Client: What catches my eye on this target is a phenylalanine almost at the start of its chain, a flat greasy ring for a binder to press against. The target is a SET domain-containing protein from Spirurina, and the binder is a nanobody. Both chains are numbered sequentially from their first residue.

Target sequence: MFVVNDREVREDHKTRALQTLPAFFEIKASKIPKAGLGVFAKIDIPVGLVFGPYQGILLCDSKKADQHGYSWEIRIAGKPSQFVDGSDPRYSNWMRYINSSRFEKEQNLIAFQYNGSVYYRVFRPISEGIELLVWYGNKYGESLGVLCASQRTKRPSIPIEKNPFIF

Starting nanobody: EVQLAESGGGLVEPGGSLRLSCAASGRTFSINFMGWGRQAPGKQRELVATILNDGNPGYVDSVKGRFTISRDNAKNTVYLQMNSLKPEDTAVYYCNAVSFLSPTEVDKSWGQGTQVTVSS

The two are predicted to dock like this:
Amino acid sequence: MFVVNDREVREDHKTRALQTLPAFFEIKASKIPKAGLGVFAKIDIPVGLVFGPYQGILLCDSKKADQHGYSWEIRIAGKPSQFVDGSDPRYSNWMRYINSSRFEKEQNLIAFQYNGSVYYRVFRPISEGIELLVWYGNKYGESLGVLCASQRTKRPSIPIEKNPFIF
Amino acid sequence: EVQLAESGGGLVEPGGSLRLSCAASGRTFSINFMGWGRQAPGKQRELVATILNDGNPGYVDSVKGRFTISRDNAKNTVYLQMNSLKPEDTAVYYCNAVSFLSPTEVDKSWGQGTQVTVSS
């Protein structure tokens, strides 16, 4: 598994999420209408890269976690679900700026869980200048009967991967 | 610095096959992935295939199932096997190599390109 590391964070916590952004990405206005900021590739990005973990505040209250659209459900066998909430940029990383894709053709990242954390994997080559867009995976999204939407306030649960090295 | 040399382009009929090669030289030990892009006349260069140093390949939808990327780490060479070629595959094909030196530093290189022309 080829995991890209976050940049080191300095003492100024106000901009933690922005500070963690690797140099080969940039944050600017999303091409998705009304989505605010998005993450764009500054270099070509290969299939098989992994980003993560998605960082945020760990919550047990699904009502609180669903308010902002920055939360992922974490499933732990034998325990109630938890949520990693990236809504506060002081306590999250750059992955909070990655928007969900609106439809399958524009998706280039797939979200998955591994060892209690959420990661994104590149599953399509990303040319320089292209926005990073994540979705739940074609089979999983289809089984839920949902299409990704940029205005969605709640994300569905994502699958747990036993071996993140397999594609 | 990494230098890249492409070869294997040419003229081929629709449905035919070509195999492109890209030999890397120089500071090759730090390369994390190599890939192929292409640029048709009047269009932007597009990435078509990538391969990590562990051999993990990836393709854009338009070439998936027809093109196969592979690498020979001993030779620092990447190959693109192109089957079932279509006129829309006509382009200059460029090899690239990228090193992720740190979250703050990346090196990238492109070759000079090799022409692929698919026409009857």

Consultant: That ring is target Phe2. In the starting design, binder Asn32, Leu52 and Phe100 all pack on it. Phe100, in CDR3, also reaches target Phe24, Ile43 and Leu49, while binder Pro103 sits over target Asn5, Asp6 and Arg7. Everything here, structures and changes in binding alike, comes from a computational model judging predicted interfaces, not from measurement. The starting design is our first template.

Client: Take Leu52Val + Asn53Thr + Ser102Asp first. The first two are in CDR2, the third in CDR3. What happens?

Consultant: This mutant is expected to be a stronger binder, so all three substitutions enter the template. Val52 keeps target Phe2 and Pro46 but gives up Gly48, which Leu52 touched. Thr53 now packs on Phe2, where Asn53 had no steady contact. Asp102, like Ser102, only grazes target Phe24. Elsewhere, binder Phe100 adds Ile45 and Pro46. Perhaps the smaller Val52 lets the loops settle closer, but the three effects can't be separated.

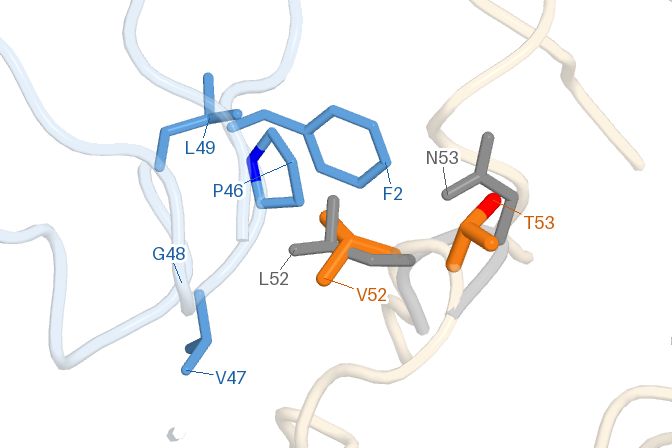
Leu52Val and Asn53Thr beside target Phe2, Pro46 and Gly48, with the old side chains gray, the new ones orange and the target's residues blue. The close-ups each come from a single predicted structure, whose polar contacts are dashed; only those that persist from model to model count as bonds in the text.

Client: Next, Phe33His + Phe100Tyr, in CDR1 and CDR3?

Consultant: Predicted affinity falls sharply, and the template stays as it is. Phe33 packs on target Pro46, and Phe100 fills a greasy patch of Phe24, Ile43, Ile45, Pro46 and Leu49. The model finds no trustworthy pose for the mutant, so its new contacts can't be read. A likely reason is that both newcomers bring polar groups to nonpolar surroundings.

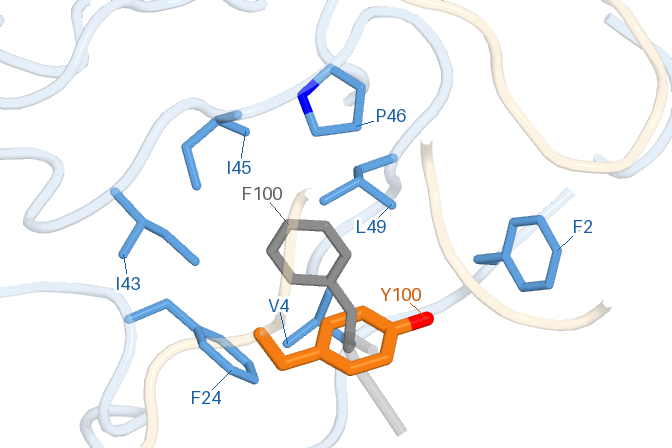
Phe100Tyr laid onto the earlier design's pose, near target Phe24, Ile43, Ile45, Pro46 and Leu49.

Client: What about Phe33Val + Val52Leu + Pro103Glu? The middle one restores the original residue.

Consultant: It is expected to be a much weaker binder, and none of it is kept. Again the pose is unreliable. In the template, Phe33 and Val52 both pack on target Pro46, and Pro103 covers Asn5, Asp6, Arg7 and Pro22 while its backbone bonds to that of target Ala23. Glu103 may suffer from bringing a negative charge close to Asp6, though nothing here isolates it.

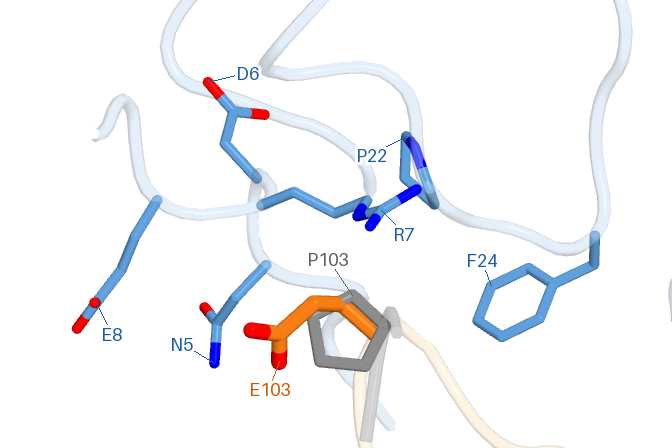
Pro103Glu near target Asn5, Asp6, Arg7 and Pro22.

Client: Thr53Ala + Phe100Tyr + Leu101Ile brings the tyrosine back with different partners. Does it fare better?

Consultant: The mutant is still a weaker binder by prediction, plainly so rather than drastically, and the template stands. This time the pose is readable. Tyr100 holds target Phe24 and gains Phe2, but loses Ile43, Ile45, Pro46 and Leu49. Ala53 drops Thr53's contact with Phe2, and Ile101 loses Leu101's light touch on Asn5. Binder Phe33 picks up Phe2 and Leu49, which doesn't make up the difference. Tyrosine's added hydroxyl probably sits poorly among those nonpolar residues.

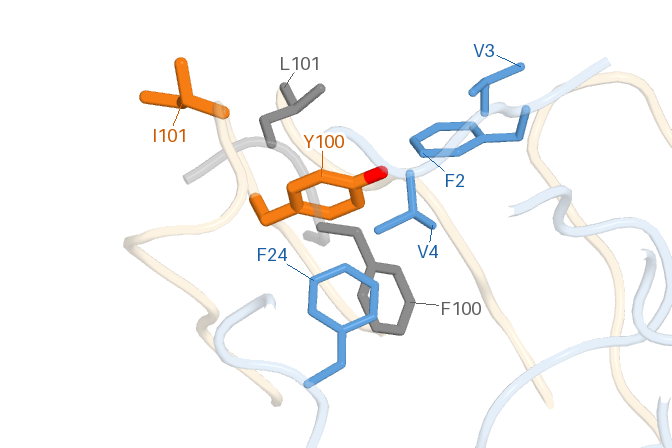
Phe100Tyr and Leu101Ile near target Phe2 and Phe24, with the old binder laid onto the new pose.

Client: And Asn32Phe + Phe100Tyr, which puts an aromatic ring in CDR1 near target Phe2?

Consultant: A large drop in predicted affinity, so the template is unchanged. Asn32 already packs on Phe2, and one might expect Phe32 to do so more richly. Instead the model has no dependable pose to offer. Phe32 is much bulkier than Asn32 and may crowd the site, but Tyr100 is present too, so the blame can't be assigned.

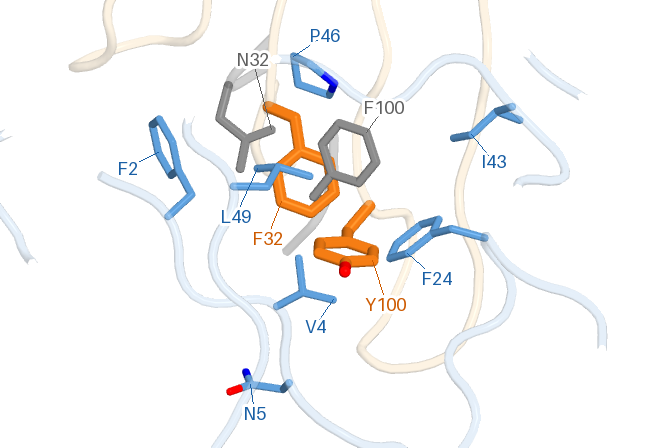
Asn32Phe and Phe100Tyr laid onto the earlier design's pose, near target Phe2, Phe24, Ile43 and Leu49.

Client: Now Phe33Ala + Thr104Asn. One side chain shrinks in CDR1, and one changes in CDR3.

Consultant: Predicted affinity rises, and both substitutions join the template. Ala33 still packs on target Pro46 despite losing the ring. Thr104 only brushed target Arg7 and Ala23, whereas Asn104 hydrogen-bonds to Arg7, including through its backbone. The backbone of binder Pro103 also bonds to Arg7 now, and binder Val98 reaches Ile43. A salt bridge from binder Arg45 to target Glu128 disappears. Asparagine's polar amide plausibly suits the charged Arg7, though the share owed to Ala33 is unknown.

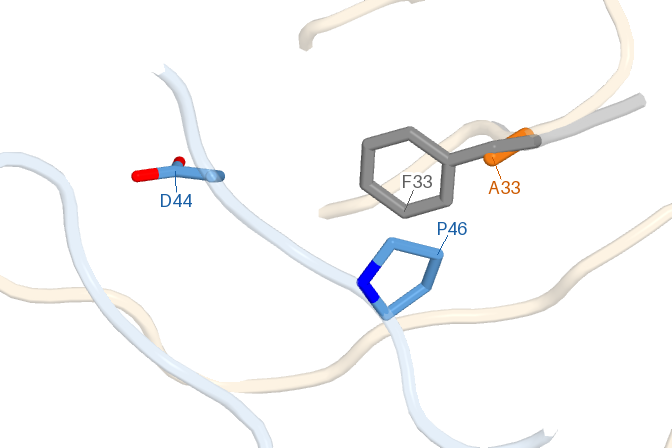
Phe33Ala beside target Asp44 and Pro46.

Client: Val52Trp + Pro103Ile + Lys108Phe makes all three positions greasy. Does that help?

Consultant: No, the mutant is expected to bind far more weakly, and the template holds. Val52 packs on target Pro46, Pro103 spans Asn5 to Arg7 plus Pro22, and Lys108 packs on Ile43 and pairs with Glu128. No confident replacement for these contacts emerges. Trp52 is far larger than Val52 and may simply not fit, but the substitutions aren't tested apart.

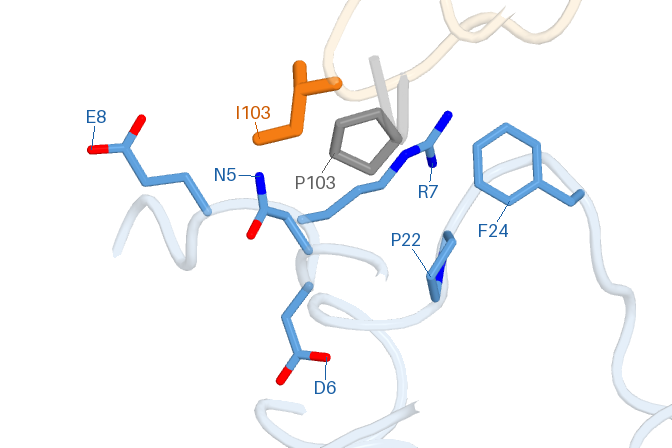
Pro103Ile laid onto the earlier design's pose, near target Asn5, Asp6, Arg7 and Pro22.

Client: How does Asn32Ser + Ser99Asp + Leu101Phe do?

Consultant: Much worse than the template, by prediction, so nothing carries over. Asn32 and Ser99 make only light contact, with target Phe2 and Phe24 respectively, while Leu101 packs on Phe2. The mutant's pose is too uncertain to compare. These modest contacts don't explain so large a loss.

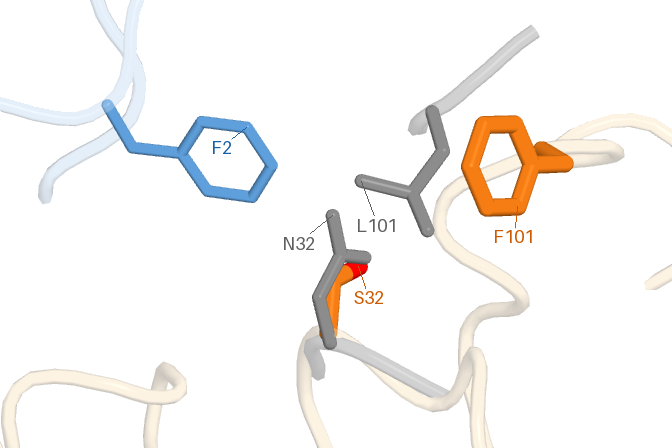
Asn32Ser and Leu101Phe laid onto the earlier design's pose, near target Phe2.

Client: Pro103Glu returns, now with Asn56Ser in CDR2. Is the glutamate any better placed?

Consultant: The mutant again looks like a far weaker binder, and the template remains. Here the pose can be read. Glu103 still packs on target Asn5, Asp6 and Arg7 and keeps the backbone bond to Ala23, but loses Pro22 and its backbone bond to Arg7. Ser56 keeps a light touch on Phe167 but loses the one on Val47. A new salt bridge between binder Asp61 and target Arg124 doesn't rescue it. Negative charge beside Asp6 remains a reasonable suspect.

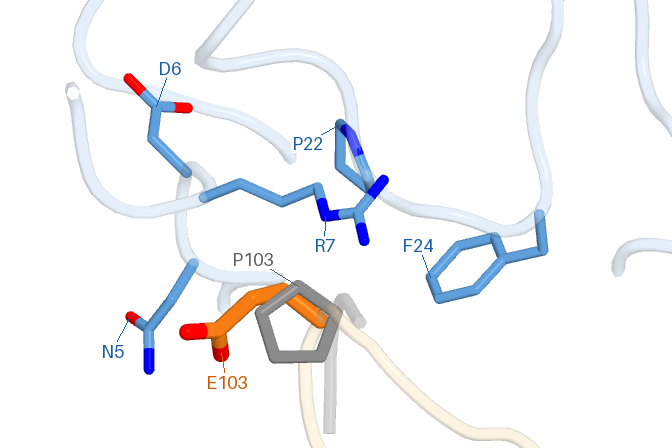
Pro103Glu near target Asn5, Asp6, Arg7 and Pro22.

Client: Asn32Gly + Tyr59Asn + Phe100Glu?

Consultant: Predicted affinity collapses, and the template is kept. Asn32 and Tyr59 only graze target Phe2 and Pro125, so Phe100 has the most contact to lose. Putting a charged glutamate into its nonpolar patch is the likeliest problem, though the model gives no reliable pose to confirm it.

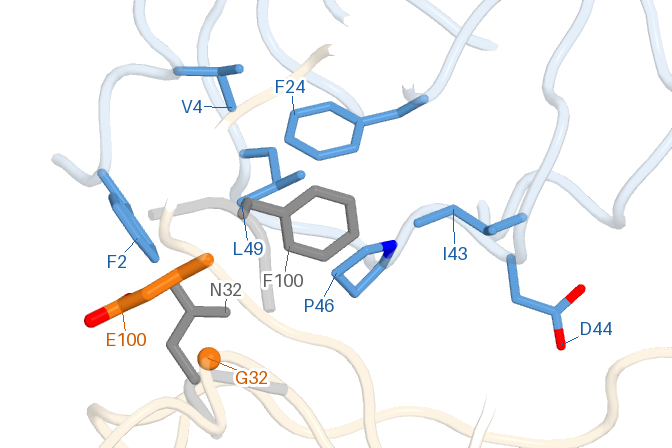
Asn32Gly and Phe100Glu laid onto the earlier design's pose, near target Phe2, Phe24, Ile43, Pro46 and Leu49.

Client: Then a greasy replacement might do: Asn96Arg + Phe100Met + Val106Thr, all in CDR3?

Consultant: That too is expected to be a much weaker binder, and the template doesn't move. Met100 is nonpolar but lacks the aromatic ring, which may matter against target Phe24 and its neighbors. Asn96 lightly touches Asp44 and Val106 packs on Ala23, so their replacements could also contribute. The pose is unresolved.

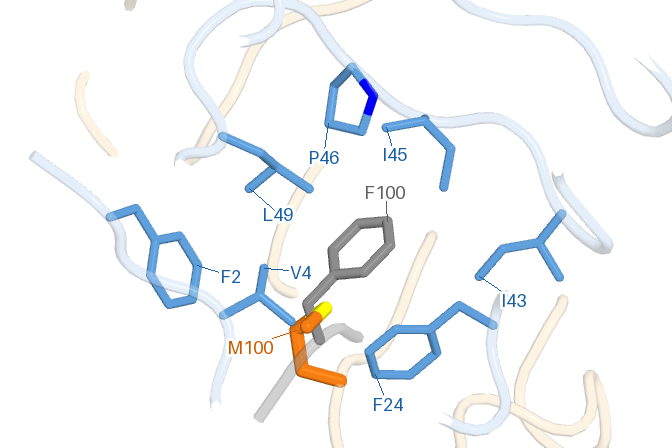
Phe100Met laid onto the earlier design's pose, near target Phe24, Ile43, Ile45, Pro46 and Leu49.

Client: And Phe100Ala + Pro103Asn?

Consultant: Another steep predicted loss, with the template unchanged. Both positions are well buried in contacts: Phe100 in the greasy patch, Pro103 over target Asn5, Asp6, Arg7 and Pro22. Ala100 is probably too small to fill the space Phe100 occupies. Without a trusted pose, Asn103's part stays unknown.

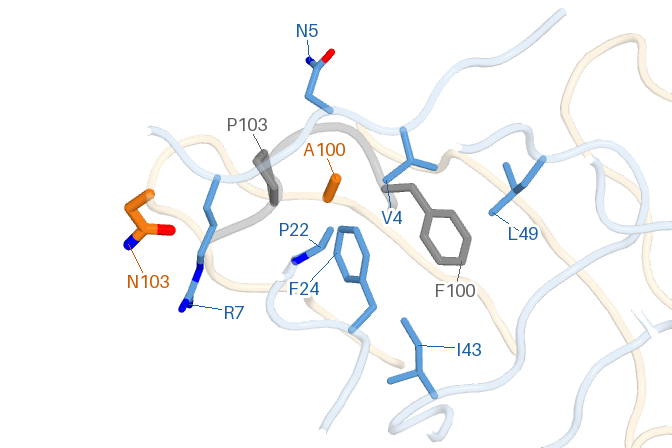
Phe100Ala and Pro103Asn laid onto the earlier design's pose, near target Asn5, Arg7, Pro22, Phe24, Ile43 and Leu49.

Client: Gly58Arg + Pro103Leu + Asn104Asp places a negative charge near target Arg7. Does it pay?

Consultant: It doesn't; the mutant is predicted to be far weaker, and the template stays. Asp104 ought to suit Arg7 by charge, so that pairing doesn't explain the result. Gly58 lies lightly against target Val47 and Pro125, and the much larger Arg58 may not fit there. Pro103Leu is a further possibility, and the uncertain pose settles nothing.

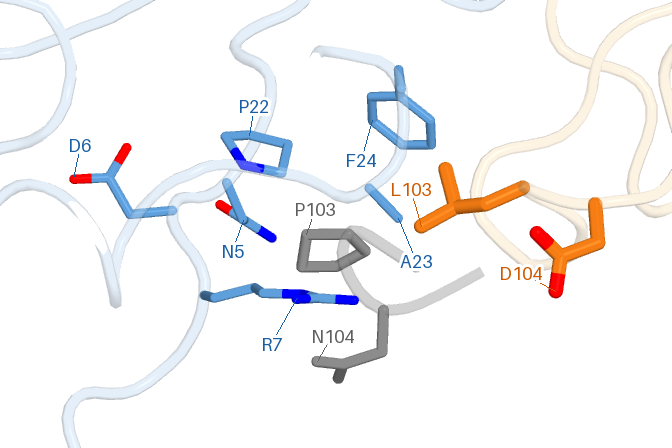
Pro103Leu and Asn104Asp laid onto the earlier design's pose, near target Asn5, Asp6, Arg7 and Pro22.

Client: Within CDR2, what about Thr50Ile + Gly58Ala?

Consultant: The predicted affinity drops heavily, and neither is adopted. Thr50 packs on target Pro46 and Pro125, and its side chain hydrogen-bonds to the backbone of Val47. Isoleucine is similar in size but can't make that bond, which probably hurts. Ala58 may add some crowding, and no firm pose separates the two.

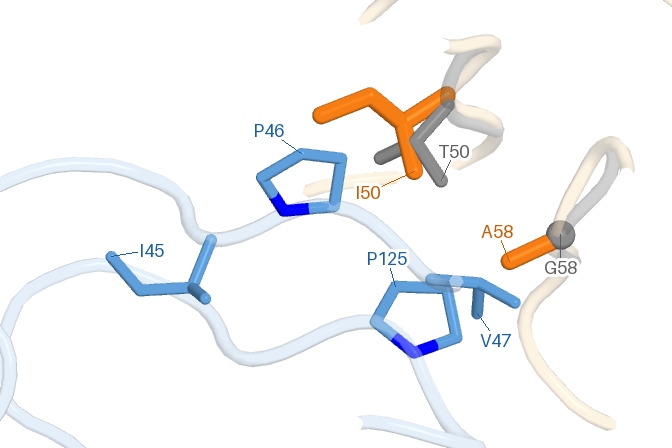
Thr50Ile and Gly58Ala laid onto the earlier design's pose, near target Pro46, Val47 and Pro125.

Client: Ala33Phe + Asn104Gly puts the original phenylalanine back. Is anything recovered?

Consultant: Nothing is; it's expected to be a much weaker binder than the template, which keeps Ala33 and Asn104. Phe33 packs on target Pro46, just as Ala33 does. Gly104 loses the hydrogen bonds to Arg7 and merely brushes Ala23, while binder Phe100 loses Ile43 and Ile45. Glycine has no side chain to offer Arg7, a plausible part of the cost.

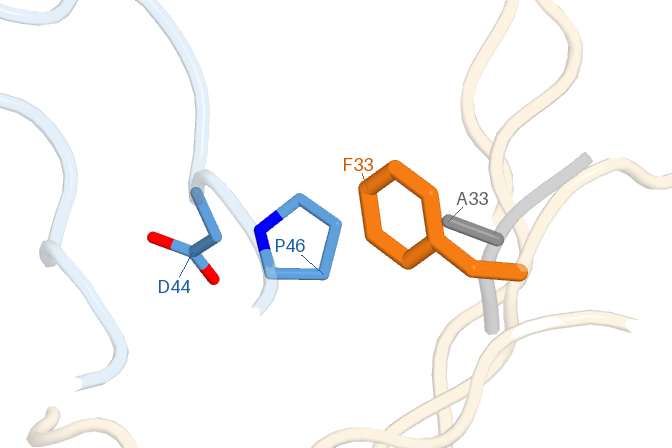
Ala33Phe beside target Asp44 and Pro46.

Client: Finally, Pro57Ala + Tyr59Ala, trimming two CDR2 side chains?

Consultant: The mutant is expected to be a stronger binder, and both alanines enter the template. Ala57 and Ala59 touch target Val47 and Pro125 as lightly as their predecessors did. The gains lie elsewhere: binder Asn56 packs on Gly48, and Val106 on Phe24 and Ile43. Lys108 loses its salt bridge to Glu128. Less bulk may let the loop settle better, but the contacts don't prove it.

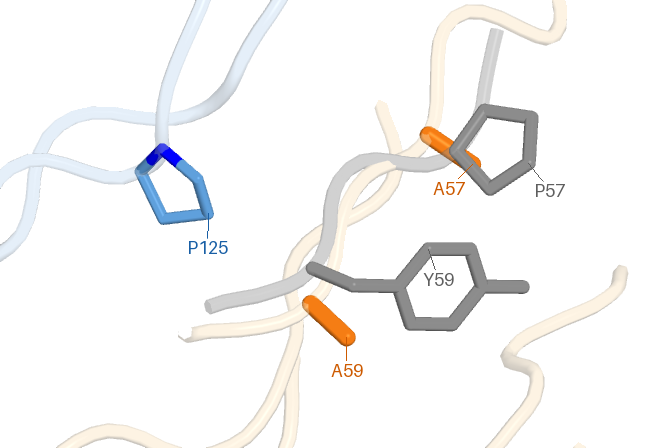
Pro57Ala and Tyr59Ala near target Pro125.

Client: So which design is best overall?

Consultant: This last template, with a large predicted gain over the start. It carries Phe33Ala, Leu52Val, Asn53Thr, Pro57Ala, Tyr59Ala, Ser102Asp and Thr104Asn.

Final nanobody: EVQLAESGGGLVEPGGSLRLSCAASGRTFSINAMGWGRQAPGKQRELVATIVTDGNAGAVDSVKGRFTISRDNAKNTVYLQMNSLKPEDTAVYYCNAVSFLDPNEVDKSWGQGTQVTVSS

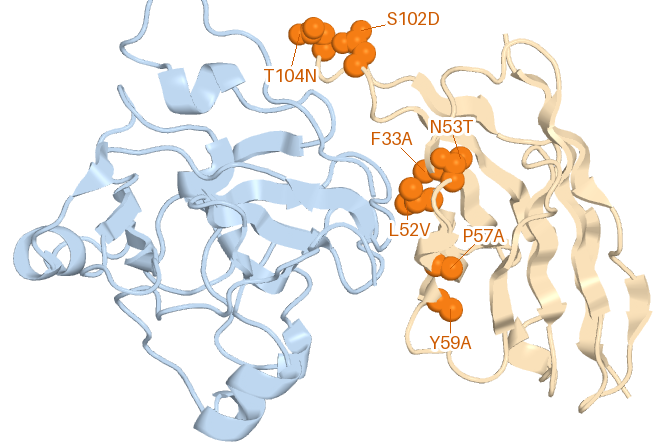
The whole final complex, with the target pale blue, the binder pale orange and the side chains that differ from the start shown as orange spheres.

Client: What, then, does this target want from a binder?

Consultant: The predictions favor a large, nonpolar aromatic at binder position 100, set against target Phe24, Ile43, Ile45, Pro46 and Leu49. Tyrosine, glutamate, methionine and alanine all accompany losses there, though always with other substitutions. Position 103 favors proline over target Asn5, Asp6, Arg7 and Pro22; glutamate, isoleucine, asparagine and leucine all appear in much weaker mutants, again never alone. Position 104 favors asparagine, whose hydrogen bonds engage Arg7.

In CDR2, threonine at 50 looks worth keeping for its bond to Val47's backbone, and glycine at 58 for its small size. Valine at 52 and threonine at 53 suit Phe2, and small residues are accepted at 33, 57 and 59. What to avoid, on this evidence, is polarity or charge in the greasy patch, a negative charge at 103, and added bulk at 58. Since the substitutions come in groups, these are leanings rather than proofs, and whether any of these designs truly binds is unknown.